Side-chain substitutions in a nanobody directed at CheW

The site considered here on the bacterial chemotaxis protein CheW mixes aliphatic side chains with charged groups and exposed backbone. A binder to such a surface has to cover the nonpolar parts while offering partners to any polar groups that it takes out of water. All the structures and outcomes described here are predicted by a model, and none comes from an experiment.

The target sequence is: MRAQEEYFGVHADEKLQEEASEVQLVSFLLGEEEFGADILMVQEIIRMQPITRVPNAPHFVEGVINLRGKVIPIVDLRKRLHIDGITDKKKMRVIVVEVDTKMTGFIVDAVSQVLRIPKSTIEPPPSIVIAGIDSEYITGVSKLGEKLLILLDFSKILTTREKKALHEVET

The starting nanobody (VHH) is: QLQLVESGGGLVQAGGSLRLSCTASGSSNAMGWFRQGPGKEREFVAVIFRDSGDTYYVDSVKGRFTISRDNAKNTLYLQMNSLKSEDTAVYYCAAGPFYRERGPDYWGKGTRVTVSS

Backbone model:
Amino acid sequence: MRAQEEYFGVHADEKLQEEASEVQLVSFLLGEEEFGADILMVQEIIRMQPITRVPNAPHFVEGVINLRGKVIPIVDLRKRLHIDGITDKKKMRVIVVEVDTKMTGFIVDAVSQVLRIPKSTIEPPPSIVIAGIDSEYITGVSKLGEKLLILLDFSKILTTREKKALHEVET
Amino acid sequence: QLQLVESGGGLVQAGGSLRLSCTASGSSNAMGWFRQGPGKEREFVAVIFRDSGDTYYVDSVKGRFTISRDNAKNTLYLQMNSLKSEDTAVYYCAAGPFYRERGPDYWGKGTRVTVSS
């Protein structure tokens, strides 16, 4: 009896582990909307720095910064995603990620925390959420209290053409 | 190569406190803690950035854990308060950039924390 119950308990634990699969997301704000992205894509999170504007860059490219000797292009996610809102500039941050071997900084209105989200609670984005947005970079939604958390894949924010234009800004 | 050595793990009762230390052989802008509980994957706990001083936590520990660093001693700390049985894990110090495919570049061997009820 005891040995069988202990054996059965081991099997139940393995099944629970598979069902409890989670992702860890950095949560951040763009306007009033809460977004999440995989924490493991984040190289670092820095405060806003003076940005050197670059002529002929796409409108969502604010320019470049020098981060410890590396020239890094800076993308304004509100402009890229067509998000309006009031921004407290003191709370703004740059999330630095590596995309296709190149580092890119993304301006966000604030960075909140790291969330643990069960994969089973992630739903496809509703059609109304993505209407009017060409949105392969929105990978899902999840509930965050009474609000939606919108899941974003930084590697998909820029199209191949946009990545090429960004590379020309860096040279 | 950057070497990381954790210490301070042990057995503690629920509601108790423990302070972990990680001594590094050099410096990195991003340093942090990960943990691996029994039968679970390694998960992010906290990070501190030297240049900004900004800290970020996983939601389950926010308000209970405090990450800090002493740059002169190349030492990273994790103060863990109000410990719960769910905090039982091997805690790993980590440093370097976070990549999806690689994760942080440098890892310690870990220090075990067991929280008893």
């Amino acid at each position: 009896m005891r040995a069988q119950e202990e054996y059965f308990g081991v099997h139940a634990d393995e099944k629970l582990q598979e069902e409890a699969s989670e992702v860890q997301l950095v949560s951040f704000l763009l306007g009033e909307e809460e977004f999440g992205a995989d924490i493991l894509m984040v190289q670092e999170i820095i405060r806003m720095q003076p940005i050197t504007r670059v002529p002929n860059a796409p409108h969502f490219v604010e320019g470049v910064i020098n981060l410890r000797g590396k020239v890094i292009p800076i993308v304004d996610l509100r402009k890229r995603l067509h998000i309006d809102g009031i921004t407290d500039k003191k709370k703004m941050r740059v999330i630095v990620v590596e995309v296709d071997t190149k580092m890119t900084g993304f301006i966000v209105d604030a960075v909140s925390q790291v969330l643990r989200i069960p994969k089973s609670t992630i739903e496809p984005p509703p059609s109304i959420v993505i209407a009017g947005i060409d949105s392969e970079y929105i990978t899902g939604v999840s509930k965050l209290g009474e609000k939606l958390l919108i899941l974003l894949d930084f590697s998909k924010i820029l199209t191949t053409r946009e990545k090429k234009a960004l590379h020309e800004v860096e040279t | 190569q950057l070497q990381l050595v954790e210490s301070g793990g042990g057995l503690v009762q629920a509601g108790g406190s423990l302070r972990l230390s990680c001594t590094a052989s050099g410096s990195s802008n991003a340093m942090g803690w990960f943990r691996q509980g029994p039968g679970k994957e390694r998960e992010f706990v906290a990070v501190i950035f030297r240049d900004s001083g900004d800290t970020y936590y996983v939601d389950s520990v926010k308000g209970r854990f405090t990450i800090s660093r002493d740059n002169a001693k190349n030492t990273l700390y994790l103060q863990m308060n109000s410990l719960k049985s769910e905090d039982t894990a091997v805690y790993y110090c980590a440093a370097g950039p976070f990549y999806r495919e690689r994760g942080p570049d440098y890892w310690g061997k870990g220090t075990r924390v067991t929280v008893s009820s």

Residues are numbered sequentially along each chain, without an antibody numbering scheme. Every substitution is in the binder, and each design is built on and compared with the best so far, called the reference. The starting nanobody, which the model cannot place reliably on CheW, is the initial reference.

The D54W/Y56F design is less likely to bind, by the model, than the start. It exchanges the small carboxylate of binder Asp54 for a bulky indole and removes the hydroxyl from Tyr56. Neither the start nor the variant has a dependable position on the target, so contacts cannot explain the difference.

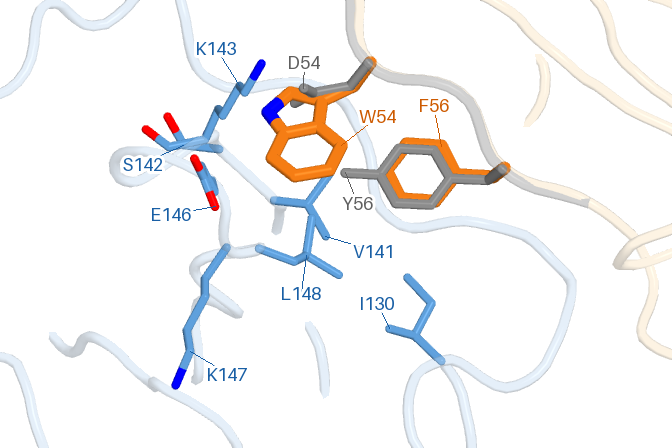
D54W/Y56F near target Ile130, Val141, Lys143 and Leu148, with the old binder laid onto the new pose, old side chains gray, new ones orange and target residues blue. The close-ups each come from a single predicted structure, whose polar contacts are dashed; the text follows the consensus of the predictions, so the two can differ.

D51S/Y99L is inferior by the score. The binder loses a negative charge at position 51 and trades an aromatic ring for a branched aliphatic group at 99. Its placement remains uncertain, and the effects of the two substitutions cannot be separated.

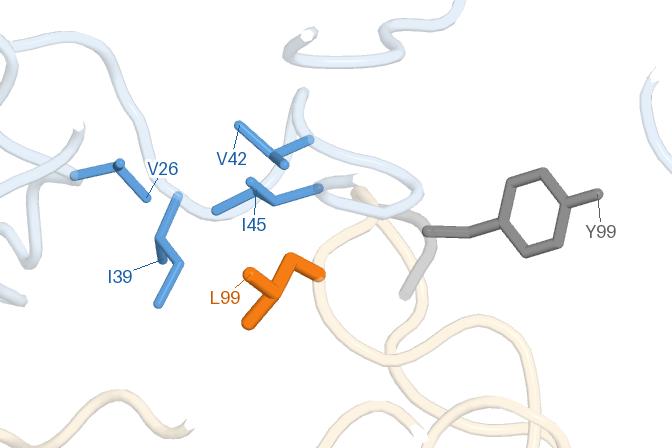
Y99L beside target Val26, Ile39, Val42 and Ile45, with the old binder superposed on the new pose.

With D54N/P97L, the model judges binding less likely. Asparagine keeps roughly the shape of binder Asp54 without its charge, while leucine releases the backbone constraint of Pro97 in the third hypervariable loop. No trustworthy complex emerges to show which matters.

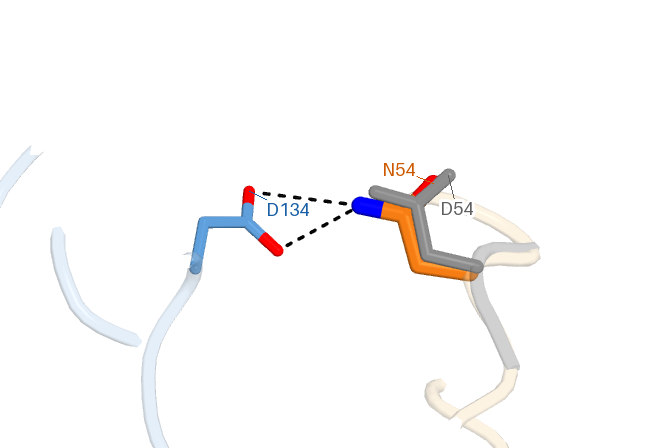
D54N and target Asp134, with the old binder overlaid on the new pose.

P97T alone gives a design that is inferior by the score. Since both replacements of binder Pro97 occur in poorer designs, its rigid ring may help to shape the loop, although there is no reliable interface against which to check that inference.

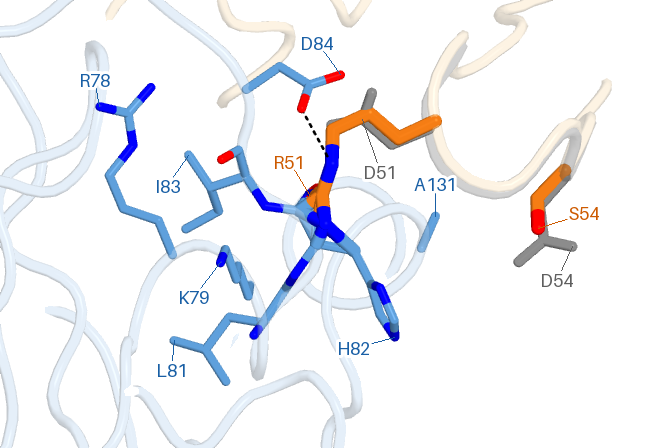
P97T shown with target Gln43.

Y56F/Y99H leaves the score about unchanged, and the start remains the reference. Both binder positions keep an aromatic ring and lose a phenolic hydroxyl, and the model still settles on no binding mode. The substitutions could be individually neutral or could offset each other.

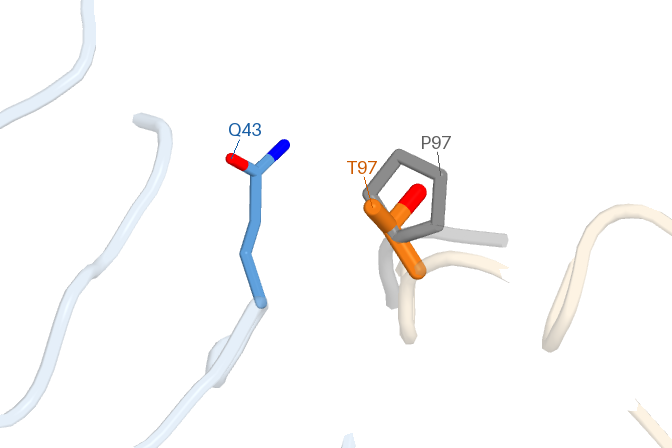

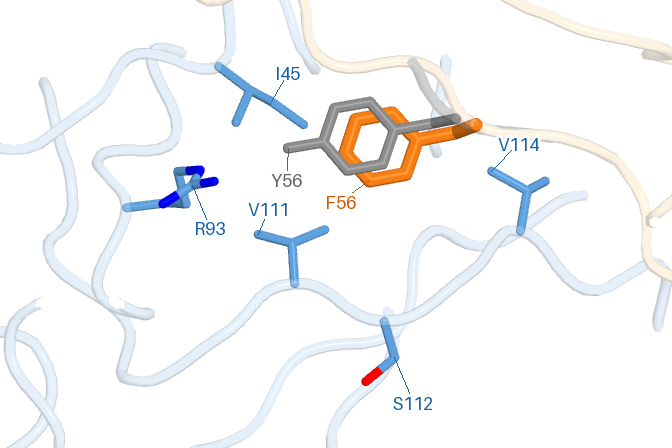

Y99F on its own is more likely to bind, by the model, and becomes the reference. The nanobody now takes a well-defined position, with its Phe99 resting against target Ile39 and Val42. Only a hydroxyl has been removed, which suggests that this aliphatic patch suits a nonpolar ring: a tyrosine hydroxyl buried there would give up water without an obvious replacement partner.

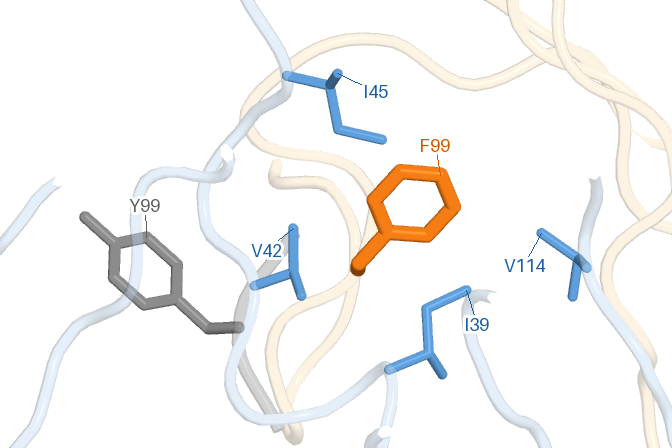
Y99F among target Ile39, Val42, Ile45 and Val114, with the old binder laid onto the new pose.

F99V/R100S is far inferior by the score. In the reference, binder Phe99 lies against target Ile39 and Val42, while binder Arg100 only grazes target Leu40, Val42 and Gln43. The variant can no longer be placed with confidence. Valine may be too short to cover the patch as the ring does, but this design does not isolate it from the serine.

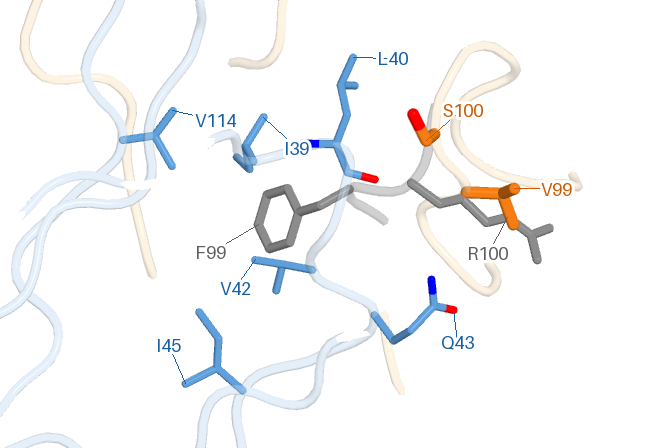
F99V/R100S with target Ile39, Leu40, Val42 and Gln43, the variant laid onto the earlier design's pose.

The single substitution D54Y makes binding far less likely, by the model. Binder Asp54 forms salt bridges with target Arg47 and Arg93 in the reference, and with tyrosine there the model loses its defined complex. A compact anion suits neighboring guanidinium groups, and a large neutral ring probably cannot replace that charge pairing.

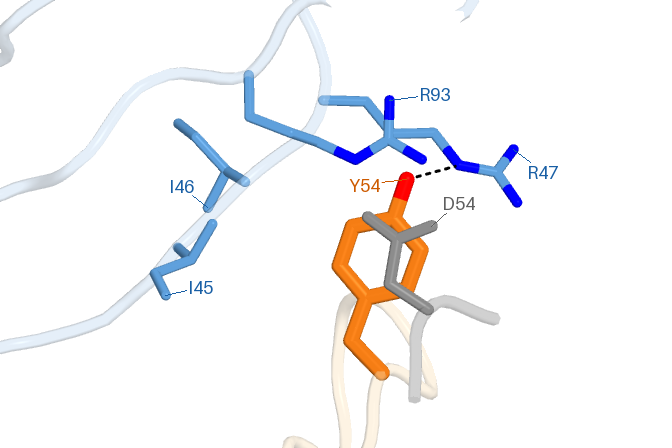
D54Y next to target Ile45, Ile46, Arg47 and Arg93.

F98N/R100S is superior by the score, and both substitutions join Phe99 in the new reference. Binder Phe98 only brushes target Gln43, whereas Asn98 sits against it. Binder Ser100 makes marginal contact with target Leu40 and Val42, much as the arginine does. Elsewhere, the backbone of binder Phe44 gains a hydrogen bond to target Gln24, and that of binder Phe99 bonds to the backbone of target Val42. Smaller polar side chains may let the loop approach more closely, though neither can be credited alone. Because R100S is tolerated here, valine becomes the likelier cause of the F99V/R100S result.

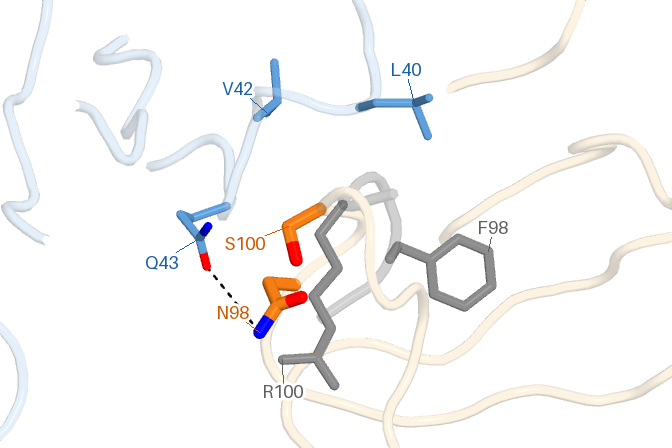
F98N/R100S alongside target Leu40, Val42 and Gln43.

By the model, D54Q/S100L is much less likely to bind. Neutral glutamine cannot reproduce the salt bridges from binder Asp54 to target Arg47 and Arg93, and leucine adds nonpolar bulk where binder Ser100 skims target Leu40 and Val42. The placement becomes unreliable. Loss of the charge would agree with D54Y, but the leucine may also contribute.

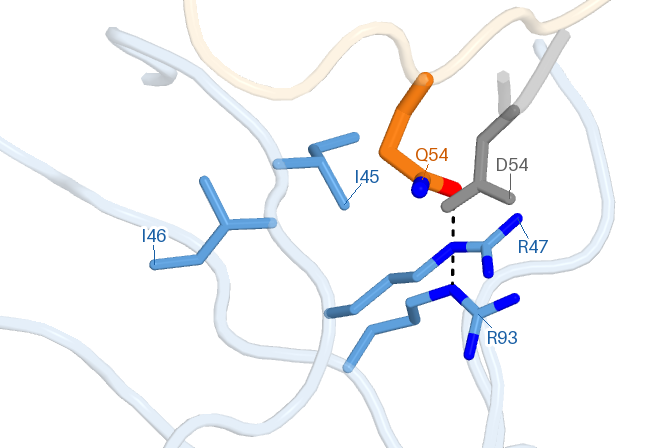
D54Q with target Ile45, Ile46, Arg47 and Arg93.

The score rates F49V/S100D far inferior to the reference. Valine removes the ring of binder Phe49, which lies against target Glu44, and aspartate puts a charge at binder position 100, near the nonpolar target residues Leu40 and Val42. No dependable complex results. Either lost packing or the cost of desolvating a carboxylate could be responsible.

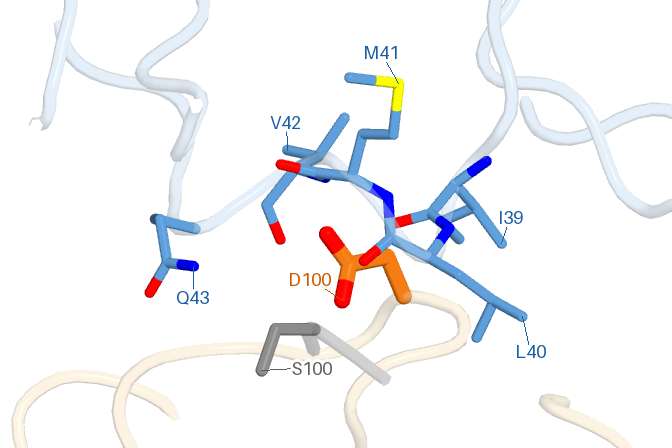
S100D beside the target stretch from Ile39 to Gln43, with the variant superposed on the earlier design's pose.

For D54T/Y56F, binding is far less likely, by the model. The reference pairs binder Asp54 with the target arginines and sets binder Tyr56 against target Ile45 and Val111, while the variant has no secure position. Phenylalanine preserves the ring but threonine abolishes the charge, so D54T is the more plausible cause, although Y56F is not tested alone.

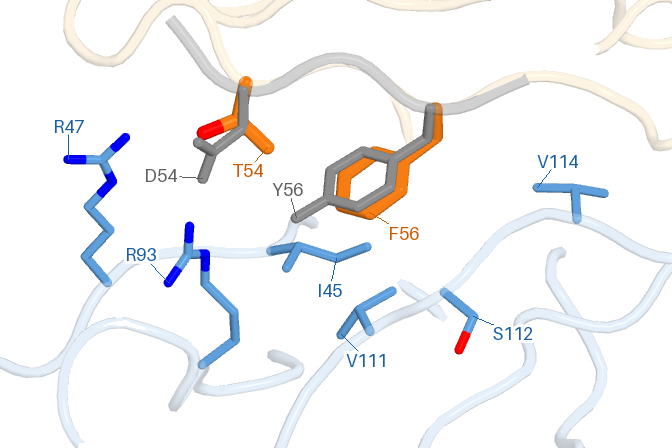
D54T/Y56F near target Ile45, Arg47, Arg93 and Val111, with the variant overlaid on the earlier design's pose.

S100Y is far inferior by the score. Where binder Ser100 has only glancing contact, Tyr100 presses against target Ile39, Val42, Glu44 and Ile45. The backbone hydrogen bond of binder Phe99 moves from target Val42 to Gln43, binder Glu101 bonds to target Gln43 and to the Val42 backbone, and binder Phe49 leaves target Glu44. These contacts do not explain the large drop, and they show that additional packing need not improve a design.

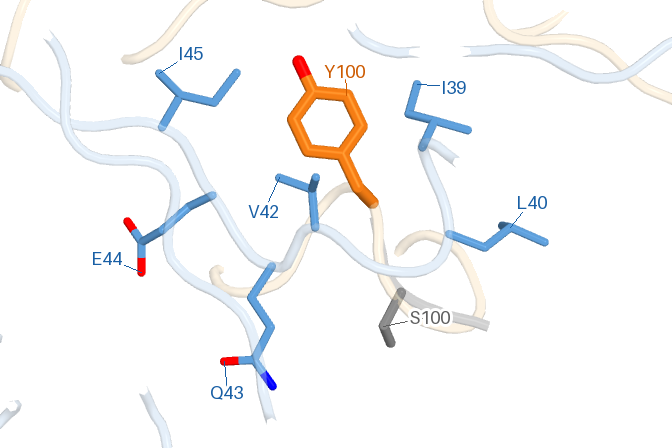
S100Y among target Ile39, Leu40, Val42, Gln43, Glu44 and Ile45.

The model finds N98T/P104Y more likely to bind, and it becomes the reference. Binder Thr98 lies against target Gln43 as Asn98 does, and neither proline nor tyrosine at binder position 104 touches the target consistently. Binder Phe99 gains packing with target Val26 but loses its backbone bond to target Val42, and binder Phe49 parts from target Glu44. The pair may act by adjusting the loop's shape and seating the ring differently, with the share of each substitution unresolved.

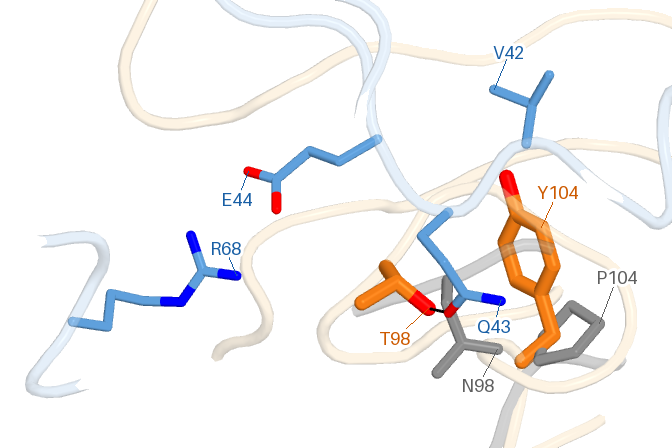
N98T/P104Y shown with target Val42, Gln43, Glu44 and Arg68.

D54E is inferior by the score and is not retained. Binder Glu54 keeps the salt bridges to target Arg47 and Arg93 and also leans on Arg47, while binder Ser52 loses its packing against that arginine. Binder Asp51 gains a salt bridge to target Arg68, and binder Phe49 and Arg102 meet target Glu44 and Leu40, respectively. The contacts offer no clear reason for the decline. Since the charge is conserved, the added length and flexibility of glutamate may fit the site less well.

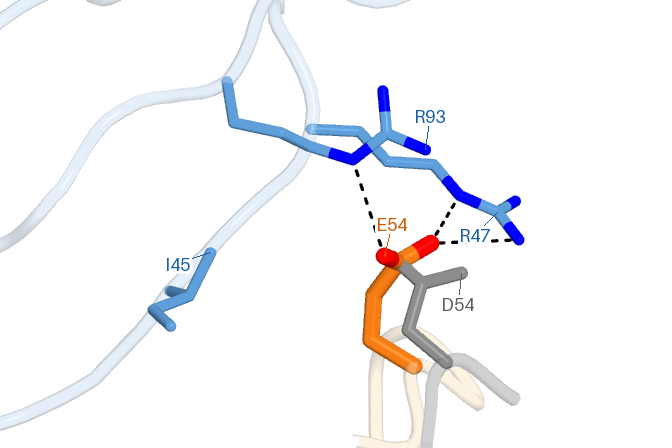
D54E beside target Ile45, Arg47 and Arg93.

The best design overall carries F98T/Y99F/R100S/P104Y relative to the start. By the model, it is far more likely to bind than the start, and its interface is predicted with confidence.

Its sequence is: QLQLVESGGGLVQAGGSLRLSCTASGSSNAMGWFRQGPGKEREFVAVIFRDSGDTYYVDSVKGRFTISRDNAKNTLYLQMNSLKSEDTAVYYCAAGPTFSERGYDYWGKGTRVTVSS

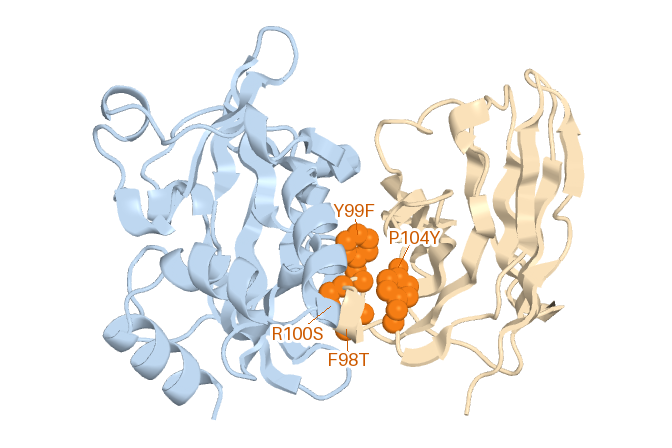
The whole final complex, with CheW pale blue, the nanobody pale orange and the side chains that differ from the start as orange spheres.

The predictions favor a nonpolar aromatic ring at binder position 99, where phenylalanine covers target Val26, Ile39 and Val42, and a short carboxylate at binder position 54, where aspartate pairs with target Arg47 and Arg93. Small polar residues flank the ring in the best design. Binder Thr98 and Ser100 both lie against target Gln43, the serine hydrogen-bonds to it, and the backbones of binder Phe99 and Ser100 pair with its backbone.

Unchanged residues carry the rest of the modelled interface. Binder Tyr56 covers target Ile45 and Val111, and binder Phe44 meets target Ile39 and Val114. Binder Tyr57 and Asp59 form backbone hydrogen bonds with the target strand at Val114, against which binder Val58 also rests. Polar links join binder Asn29 to target Glu44, binder Glu43 to target Arg116, and binder Ser52 and Lys62 to target Arg47 and Ser112, respectively.

Among single substitutions in the binder, the predictions disfavor tyrosine at 54, 99 or 100, glutamate at 54 and threonine at 97. With less certainty, because the evidence comes from paired substitutions, they also argue against other neutral residues at 54, aliphatic residues at 99, and leucine or aspartate at 100.